Interface mutations in a nanobody designed against Gallibacterium BolA

Target sequence, BolA from Gallibacterium (possibly a single domain of the protein): MNRQQQMTVLLQQELSPLHLEIINESHMHSSGKGDESHFKLIIVSERFQAMRAVMRHRLVYQLLAQQLADGVHALALHLYDPEEWKSLQQVPNSPNCMGVGE

Starting nanobody (VHH) sequence: EVQLVESGGGVVQPGRSLRLSCAASGFTASDSKDHWVRQAPGKGLEWIGYIKTGGTTYYNPSLKSLVTISRDDSTNTLYLQMNSLRAEDTAIYYCAKLEILYLPGGQRKADFYWGKGTLVTVSS

Predicted structure:
Amino acid sequence: MNRQQQMTVLLQQELSPLHLEIINESHMHSSGKGDESHFKLIIVSERFQAMRAVMRHRLVYQLLAQQLADGVHALALHLYDPEEWKSLQQVPNSPNCMGVGE
Amino acid sequence: EVQLVESGGGVVQPGRSLRLSCAASGFTASDSKDHWVRQAPGKGLEWIGYIKTGGTTYYNPSLKSLVTISRDDSTNTLYLQMNSLRAEDTAIYYCAKLEILYLPGGQRKADFYWGKGTLVTVSS
Repeated sequence: MNRQQQMTVLLQQELSPLHLEIINESHMHSSGKGDESHFKLIIVSERFQAMRAVMRHRLVYQLLAQQLADGVHALALHLYDPEEWKSLQQVPNSPNCMGVGE
Repeated sequence: EVQLVESGGGVVQPGRSLRLSCAASGFTASDSKDHWVRQAPGKGLEWIGYIKTGGTTYYNPSLKSLVTISRDDSTNTLYLQMNSLRAEDTAIYYCAKLEILYLPGGQRKADFYWGKGTLVTVSS
């Protein structure tokens, strides 16, 4: 399995994410061609609920420690619980607050 | 027992420079990647960069012109030099060590260890 596949399996197994997106960003950083060294991760998991952001990042770094040892230089982490994710998807196109001022 | 202790944080004025230190003790691994990361108020962690055993450095491209990571192997101390500080550089700065252990039979174990963080406030 390549690095992206390895990370996908681990994150699915350990975090049971509602949303998981792994983007190879190696071409945007001083990496050579074919180098899978920089990844952006978007993870939505109930496991992050009530967890401070620093603890979420520590958890993901530990889960992926082997990949970070083997050749991944950096992870750009966007880590959300489901409520935070829902808020980010919400576009304020209603004039008033939902459910009360309608 | 392993420890990482950051120091050098505090209140600094915009435009100034600051050097943070991370003292490591209790680690016996021959291979590591020593990271700096930061967390601004209300934000997630932003990776700054790392230095690996042997001295090679890698940086977040958006910060590369502002920071320098170095390590003194004789004192097991990791450094972060920050220049031209701005209010948006206000954050808790963490060092983190990815320790890589080579075990018998070709096995390998990698673990991350984290410091407690040091606060840098950039304010007039």

The site centred on a helical stretch of BolA from Ala53 to Asp70, the loop residue His73 and the strand after it. In the starting model, the nanobody's CDR3 lay along the helical surface, CDR1 reached its end, CDR2 met the loop, and framework residues touched both helix and strand. Numbering is sequential along each chain and follows no antibody scheme. Target residues are marked as BolA's, and all others belong to the nanobody.

Each variant was made from the template, meaning the best design at that point, and compared with it. All structures and all gains or losses in binding were computed estimates, not measurements.

The predicted effect of Y58P with R108L, judged against the starting template, was a large reduction in binding. Tyr58 in CDR2 had rested against BolA His73, and Arg108 in CDR3 had formed a salt bridge with BolA Asp70. Leucine cannot pair with a carboxylate, and proline offers no aromatic face, so either loss may have mattered. The variant could not be placed reliably on the target, leaving its new contacts unknown.

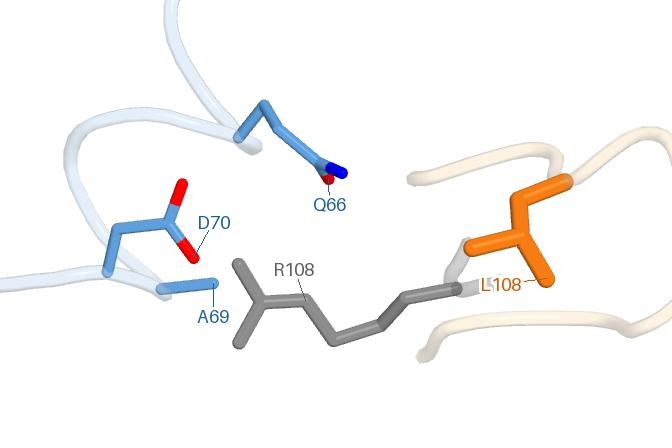
R108L near BolA Gln66, Ala69 and Asp70, laid onto the template's pose, with the old side chain gray, the new one orange and target residues blue. The close-ups each come from a single predicted structure, whose polar contacts are dashed; some don't hold up in repeat predictions, and the text doesn't count them.

Next to the template, the R108F and A110K variant was predicted to bind far worse. Phenylalanine removed the charge that had paired with BolA Asp70, while lysine put a long, charged chain where the methyl group of Ala110 had met BolA Ala65. No dependable complex emerged, so crowding against the helix was only a possible explanation.

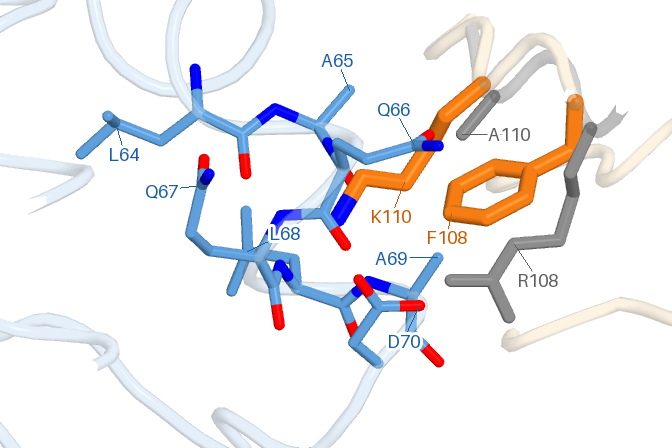
A110K and R108F on the template's pose, beside BolA Leu64 through Asp70.

When the nanobody carried K33R and I100Y, its predicted affinity fell sharply. Lys33 in CDR1 had donated a hydrogen bond to the backbone of BolA Leu68, and Ile100 in CDR3 had leaned on BolA Ala69. Arginine can still donate such a bond, whereas tyrosine is bulkier and more polar than isoleucine and may have fitted poorly. The modelled arrangement was too uncertain to check this.

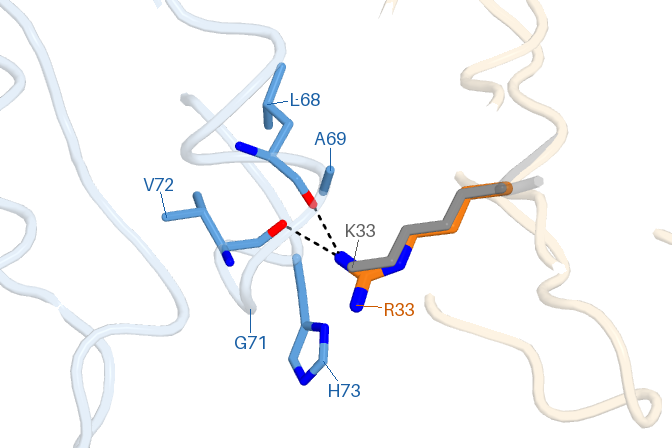
K33R with BolA Leu68, Ala69, Gly71, Val72 and His73.

For Y58N with F112W, the affinity estimate was a steep decline from the template. Phe112 in CDR3 had nestled among BolA Tyr61, Ala65 and Leu68, with its backbone hydrogen-bonded to BolA Gln62. Tryptophan may have been too large for that hydrophobic patch, and asparagine at 58 offered BolA His73 less surface than tyrosine had. Neither new side chain could be located with confidence.

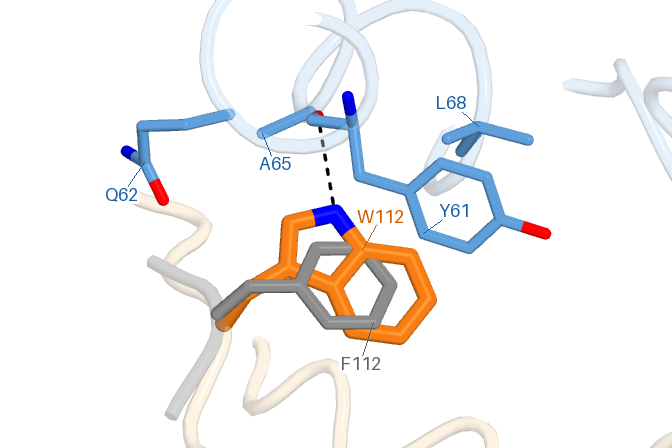
F112W among BolA Tyr61, Gln62, Ala65 and Leu68.

The computed effect of Y58Q with R108Y was much weaker binding than the template's. Both new side chains can form hydrogen bonds, but glutamine lacks the ring that had lain against BolA His73, and tyrosine lacks the charge that had attracted BolA Asp70. Polarity alone seemed unable to replace both features, although there was no trustworthy structure to inspect.

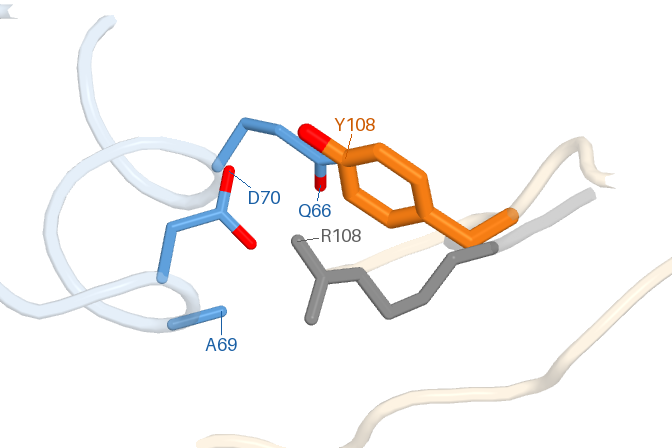
R108Y superimposed on the template's pose, near BolA Gln66, Ala69 and Asp70.

Compared with the template, the K33W and Y50T variant was expected to bind much more poorly. Tyr50 in CDR2 had both pressed against BolA His73 and hydrogen-bonded to it, and threonine has a far shorter reach. Tryptophan at 33 replaced the flexible donor to the backbone of BolA Leu68 with a rigid, bulky ring. How this variant would sit on the target remained unresolved.

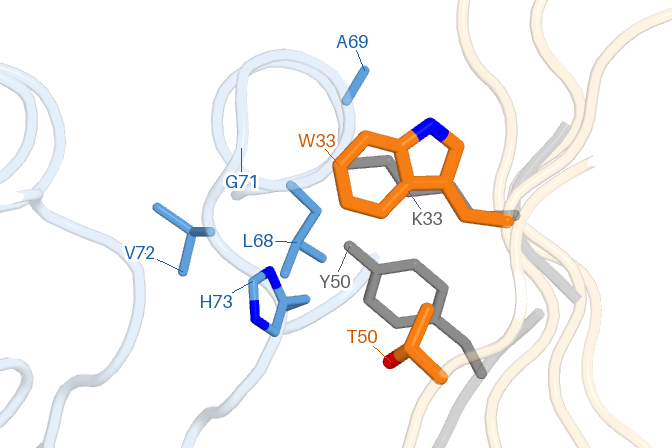
K33W and Y50T with BolA Leu68, Ala69 and Gly71 through His73.

With Y50K and Y58L in the nanobody, modelled affinity dropped a long way. The pair removed both CDR2 rings that had touched BolA His73, along with the hydroxyl group of Tyr50. A charged lysine and a branched leucine may have matched the histidine poorly, but no clear binding mode was found and their effects could not be separated.

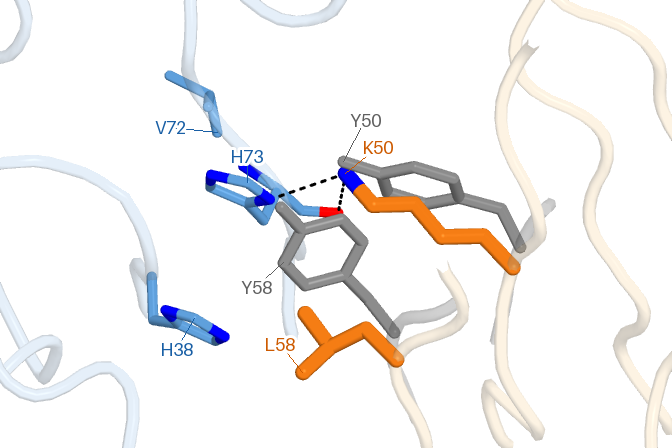
Y50K and Y58L near BolA His38, Val72 and His73.

The affinity prediction for K33R with D111H was an improvement over the template. Arg33 hydrogen-bonded to the backbone of BolA Ala69, where lysine had bonded to that of BolA Leu68. In CDR3, His111 kept the hydrogen bond that aspartate had made to BolA Gln62 and also lay against that residue. Arginine suits the free carbonyls at a helix end, and a histidine ring adds contact surface, so either could have helped. The result also pointed to I100Y as the likelier problem in the earlier K33R variant. K33R and D111H were both carried into the new template.

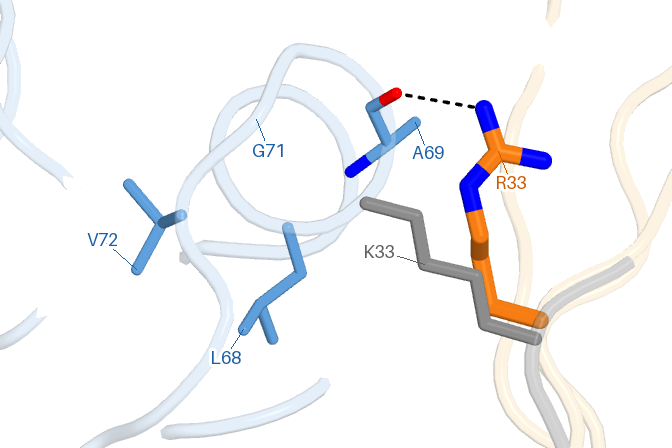
K33R beside BolA Leu68, Ala69, Gly71 and Val72.

Judged against this new template, A110R with H111N greatly reduced predicted binding. Ala110 had sat against BolA Ala65, and arginine, like lysine before it, may have needed more room than the helix allowed. Asparagine could in principle still bond to BolA Gln62, but it lacks the ring of His111. The model gave no reliable view of either new residue.

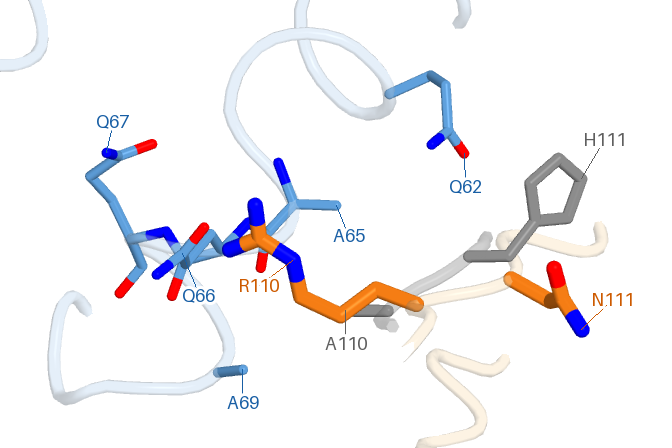
A110R and H111N on the template's pose, with BolA Gln62, Ala65, Gln66, Gln67 and Ala69.

Next to the template, the Y50P and K109R variant was predicted to bind far better. Pro50 stayed in contact with BolA His73 but gave up tyrosine's hydrogen bond. Arg109 in CDR3 only grazed BolA Gln66, where lysine had made no lasting contact. Meanwhile the unchanged framework residue Trp47 gained contacts with BolA His38 and Ala76. A plausible reading was that compact proline let the target's strands settle against the tryptophan, outweighing the lost bond, though this pair did not isolate either mutation. Both joined the template.

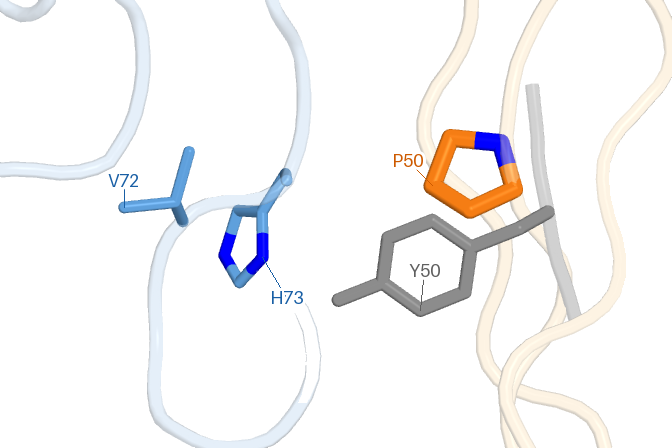
Y50P beside BolA Val72 and His73.

When R33S and Y58R were introduced, expected affinity fell far below that of the updated template. Arg33 had by then been both touching BolA Ala69 and bonding to its backbone, across a gap that serine probably could not span. Arginine at 58 exchanged the aromatic contact with BolA His73 for a flexible, charged chain. The variant's position on the target was uncertain.

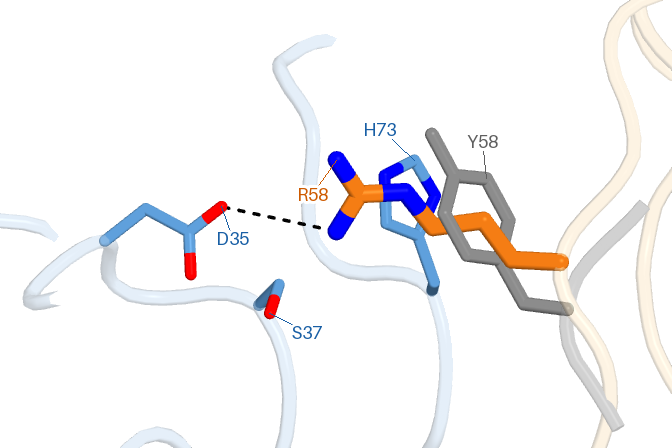
Y58R with BolA Asp35, Ser37 and His73.

For R108Q with F112T, computed affinity showed a large decline from the template. Arg108 had made a hydrogen bond to BolA Gln66 as well as the salt bridge to BolA Asp70, whereas Gln108 merely rested on BolA Gln66. Thr112 kept the contact with BolA Tyr61 and the backbone bond to BolA Gln62, and added a further hydrogen bond to the latter, but it no longer reached BolA Ala65 or Leu68. Leu98 picked up a contact with BolA Ala65. These gains apparently could not make up for the lost charge pair and hydrophobic cover.

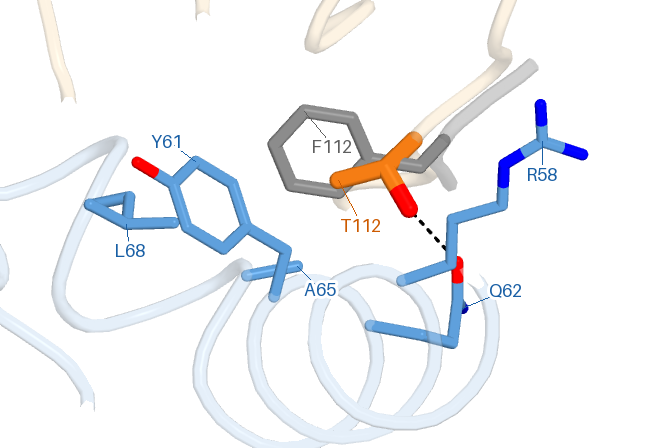
F112T among BolA Arg58, Tyr61, Gln62, Ala65 and Leu68.

The effect of L98F with R109E on modelled binding was a severe reduction. Leu98 in CDR3 had fitted against BolA Leu68 and Ala69, where a rigid phenyl ring may have been too large. Arg109 had only brushed BolA Gln66, but reversing its charge might have been unfavorable with BolA Asp70 in the neighbourhood. Without a dependable structure, both ideas remained conjecture.

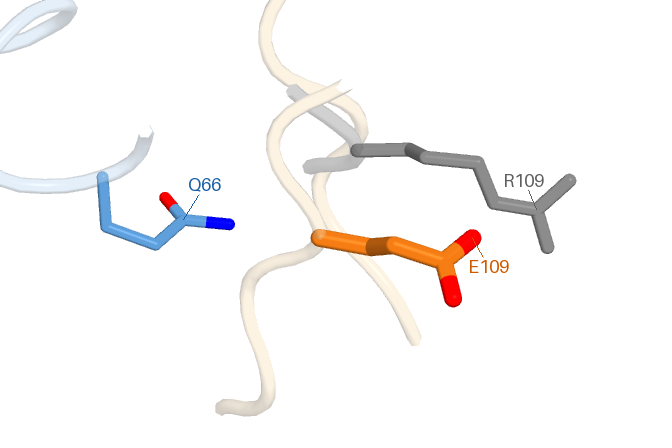
R109E laid onto the template's pose, next to BolA Gln66.

Set beside the template, the P50S and F112E variant was expected to bind far more weakly. Glutamate brought a negative charge to the position facing BolA Tyr61, Ala65 and Leu68, where burying it would probably be costly. Serine replaced the nonpolar ring that had met BolA His73. No convincing complex was obtained, and the drastic change at 112 left it unclear whether serine alone would be tolerated.

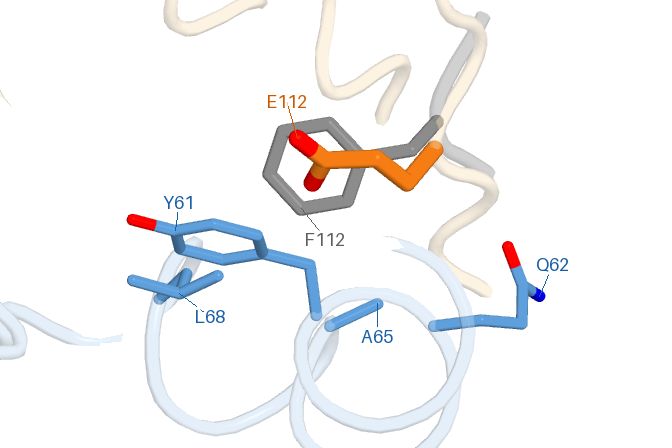
F112E with BolA Tyr61, Gln62, Ala65 and Leu68.

Once the nanobody carried A29S and P50Y, its predicted affinity fell steeply. Position 29 in CDR1 made no persistent contact as either alanine or serine. The restored Tyr50 regained its hydrogen bond to BolA His73, and Leu98 gained a contact with BolA Ala65, but Trp47 lost BolA His38 and Ala76. Because Arg109 was still present, this supported Pro50 as the main source of the earlier gain, probably acting through Trp47, although an indirect effect of A29S could not be excluded.

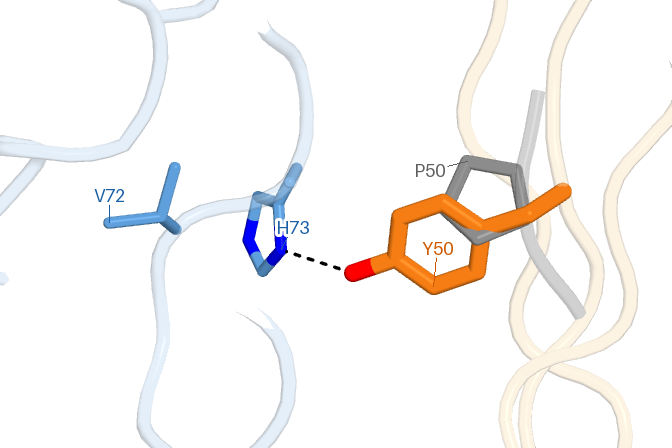
P50Y beside BolA Val72 and His73.

The affinity estimate for Y58R with R109G was a major decline from the template. Tyr58 again lost the ring that had lain on BolA His73. Glycine at 109 removed only a glancing contact with BolA Gln66, but it may also have made CDR3 more flexible next to the salt-bridging Arg108. The new contacts could not be established.

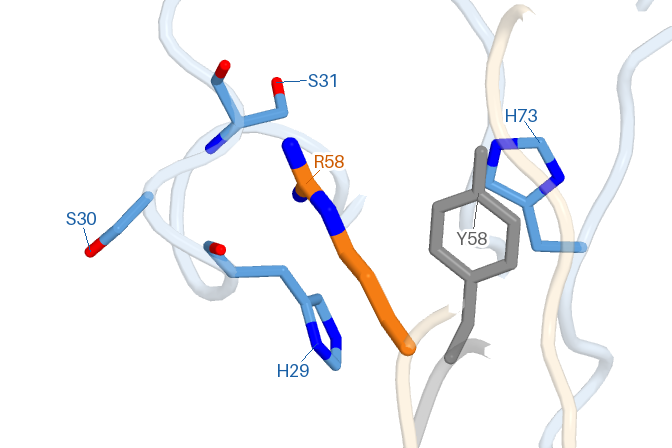
Y58R on the template's pose, with BolA His29, Ser30, Ser31 and His73.

Judged against the template, P50Y with Y58N caused a large loss of predicted binding. Both positions had touched BolA His73. Tyrosine at 50 may again have kept Trp47 from the target's strands, while asparagine removed the aromatic surface at 58. Unlike the A29S and P50Y variant, this one could not be placed with confidence, hinting that Tyr58 mattered in its own right.

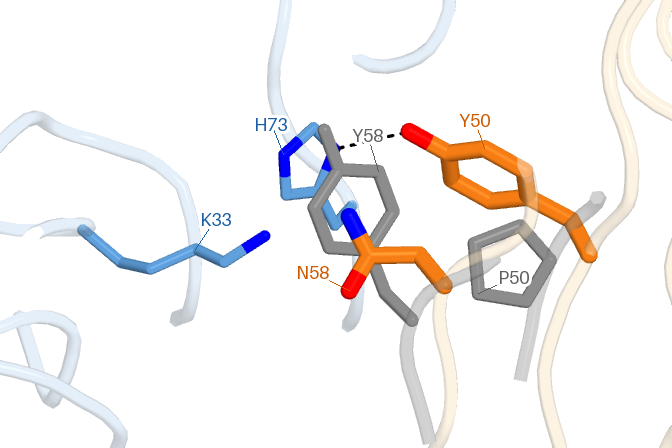
Y58N and P50Y with BolA Lys33 and His73.

Relative to the template, the L98F and R108S variant was computed to bind much worse. Serine is short and uncharged, so it was unlikely to reproduce the bonds from Arg108 to BolA Gln66 and Asp70. Phenylalanine again added bulk where leucine had met BolA Leu68 and Ala69. The model was too uncertain to show which change did more harm.

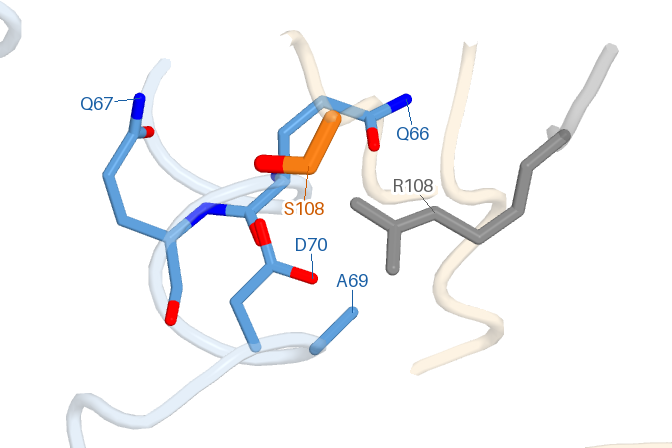
R108S superimposed on the template's pose, near BolA Gln66, Gln67, Ala69 and Asp70.

With Y58I and L98Y in place, expected affinity dropped sharply. Isoleucine kept position 58 hydrophobic but lacked a flat face for BolA His73, and tyrosine brought a ring and a hydroxyl to the nonpolar contact with BolA Leu68 and Ala69. Shape may therefore have counted as well as hydrophobicity, though no reliable arrangement was available to confirm it.

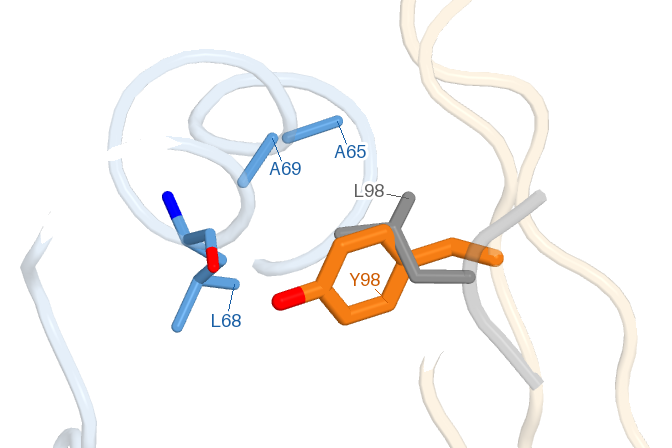
L98Y on the template's pose, with BolA Ala65, Leu68 and Ala69.

The best design overall carried K33R, Y50P, K109R and D111H. It was predicted to bind far better than the starting nanobody, and its interface was modelled with confidence.

Final sequence: EVQLVESGGGVVQPGRSLRLSCAASGFTASDSRDHWVRQAPGKGLEWIGPIKTGGTTYYNPSLKSLVTISRDDSTNTLYLQMNSLRAEDTAIYYCAKLEILYLPGGQRRAHFYWGKGTLVTVSS

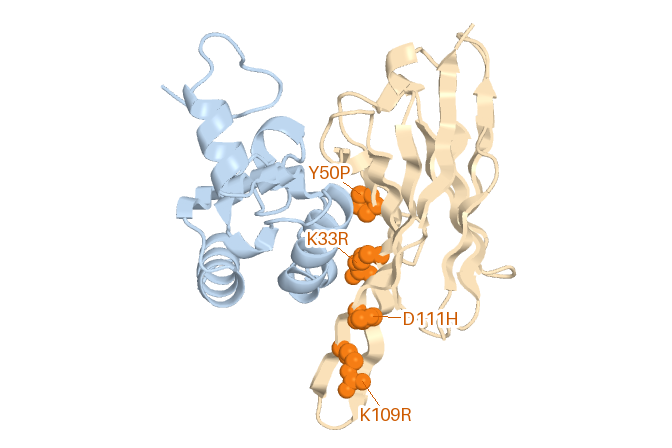
The whole final complex, with BolA pale blue, the nanobody pale orange and the side chains that differ from the start as orange spheres.

Along BolA's helical surface, the predictions favored closely fitted nonpolar side chains: Phe112 against BolA Tyr61, Ala65 and Leu68, aliphatic Leu98 and Ile100 around BolA Ala69, and a small Ala110 against BolA Ala65. Around these they favored polar partners, with Arg108 pairing with BolA Asp70, Arg33 reaching the backbone of BolA Ala69, and His111 bonding to BolA Gln62. Framework residues Leu45, Tyr94 and Trp114 covered more of this surface, from BolA Ala53 to Tyr61, but were never varied.

At BolA His73, the predictions favored an aromatic Tyr58 and a compact Pro50, with Trp47 lying against BolA His38, Ala74 and Ala76, even at the price of a hydrogen bond. They disfavored variants that removed the charge at 108, replaced Tyr58 or Phe112, returned tyrosine to 50, put aromatic rings at 98 or 100, or put long basic chains at 110. Because every mutation came with a partner, these preferences for individual positions remained inferences.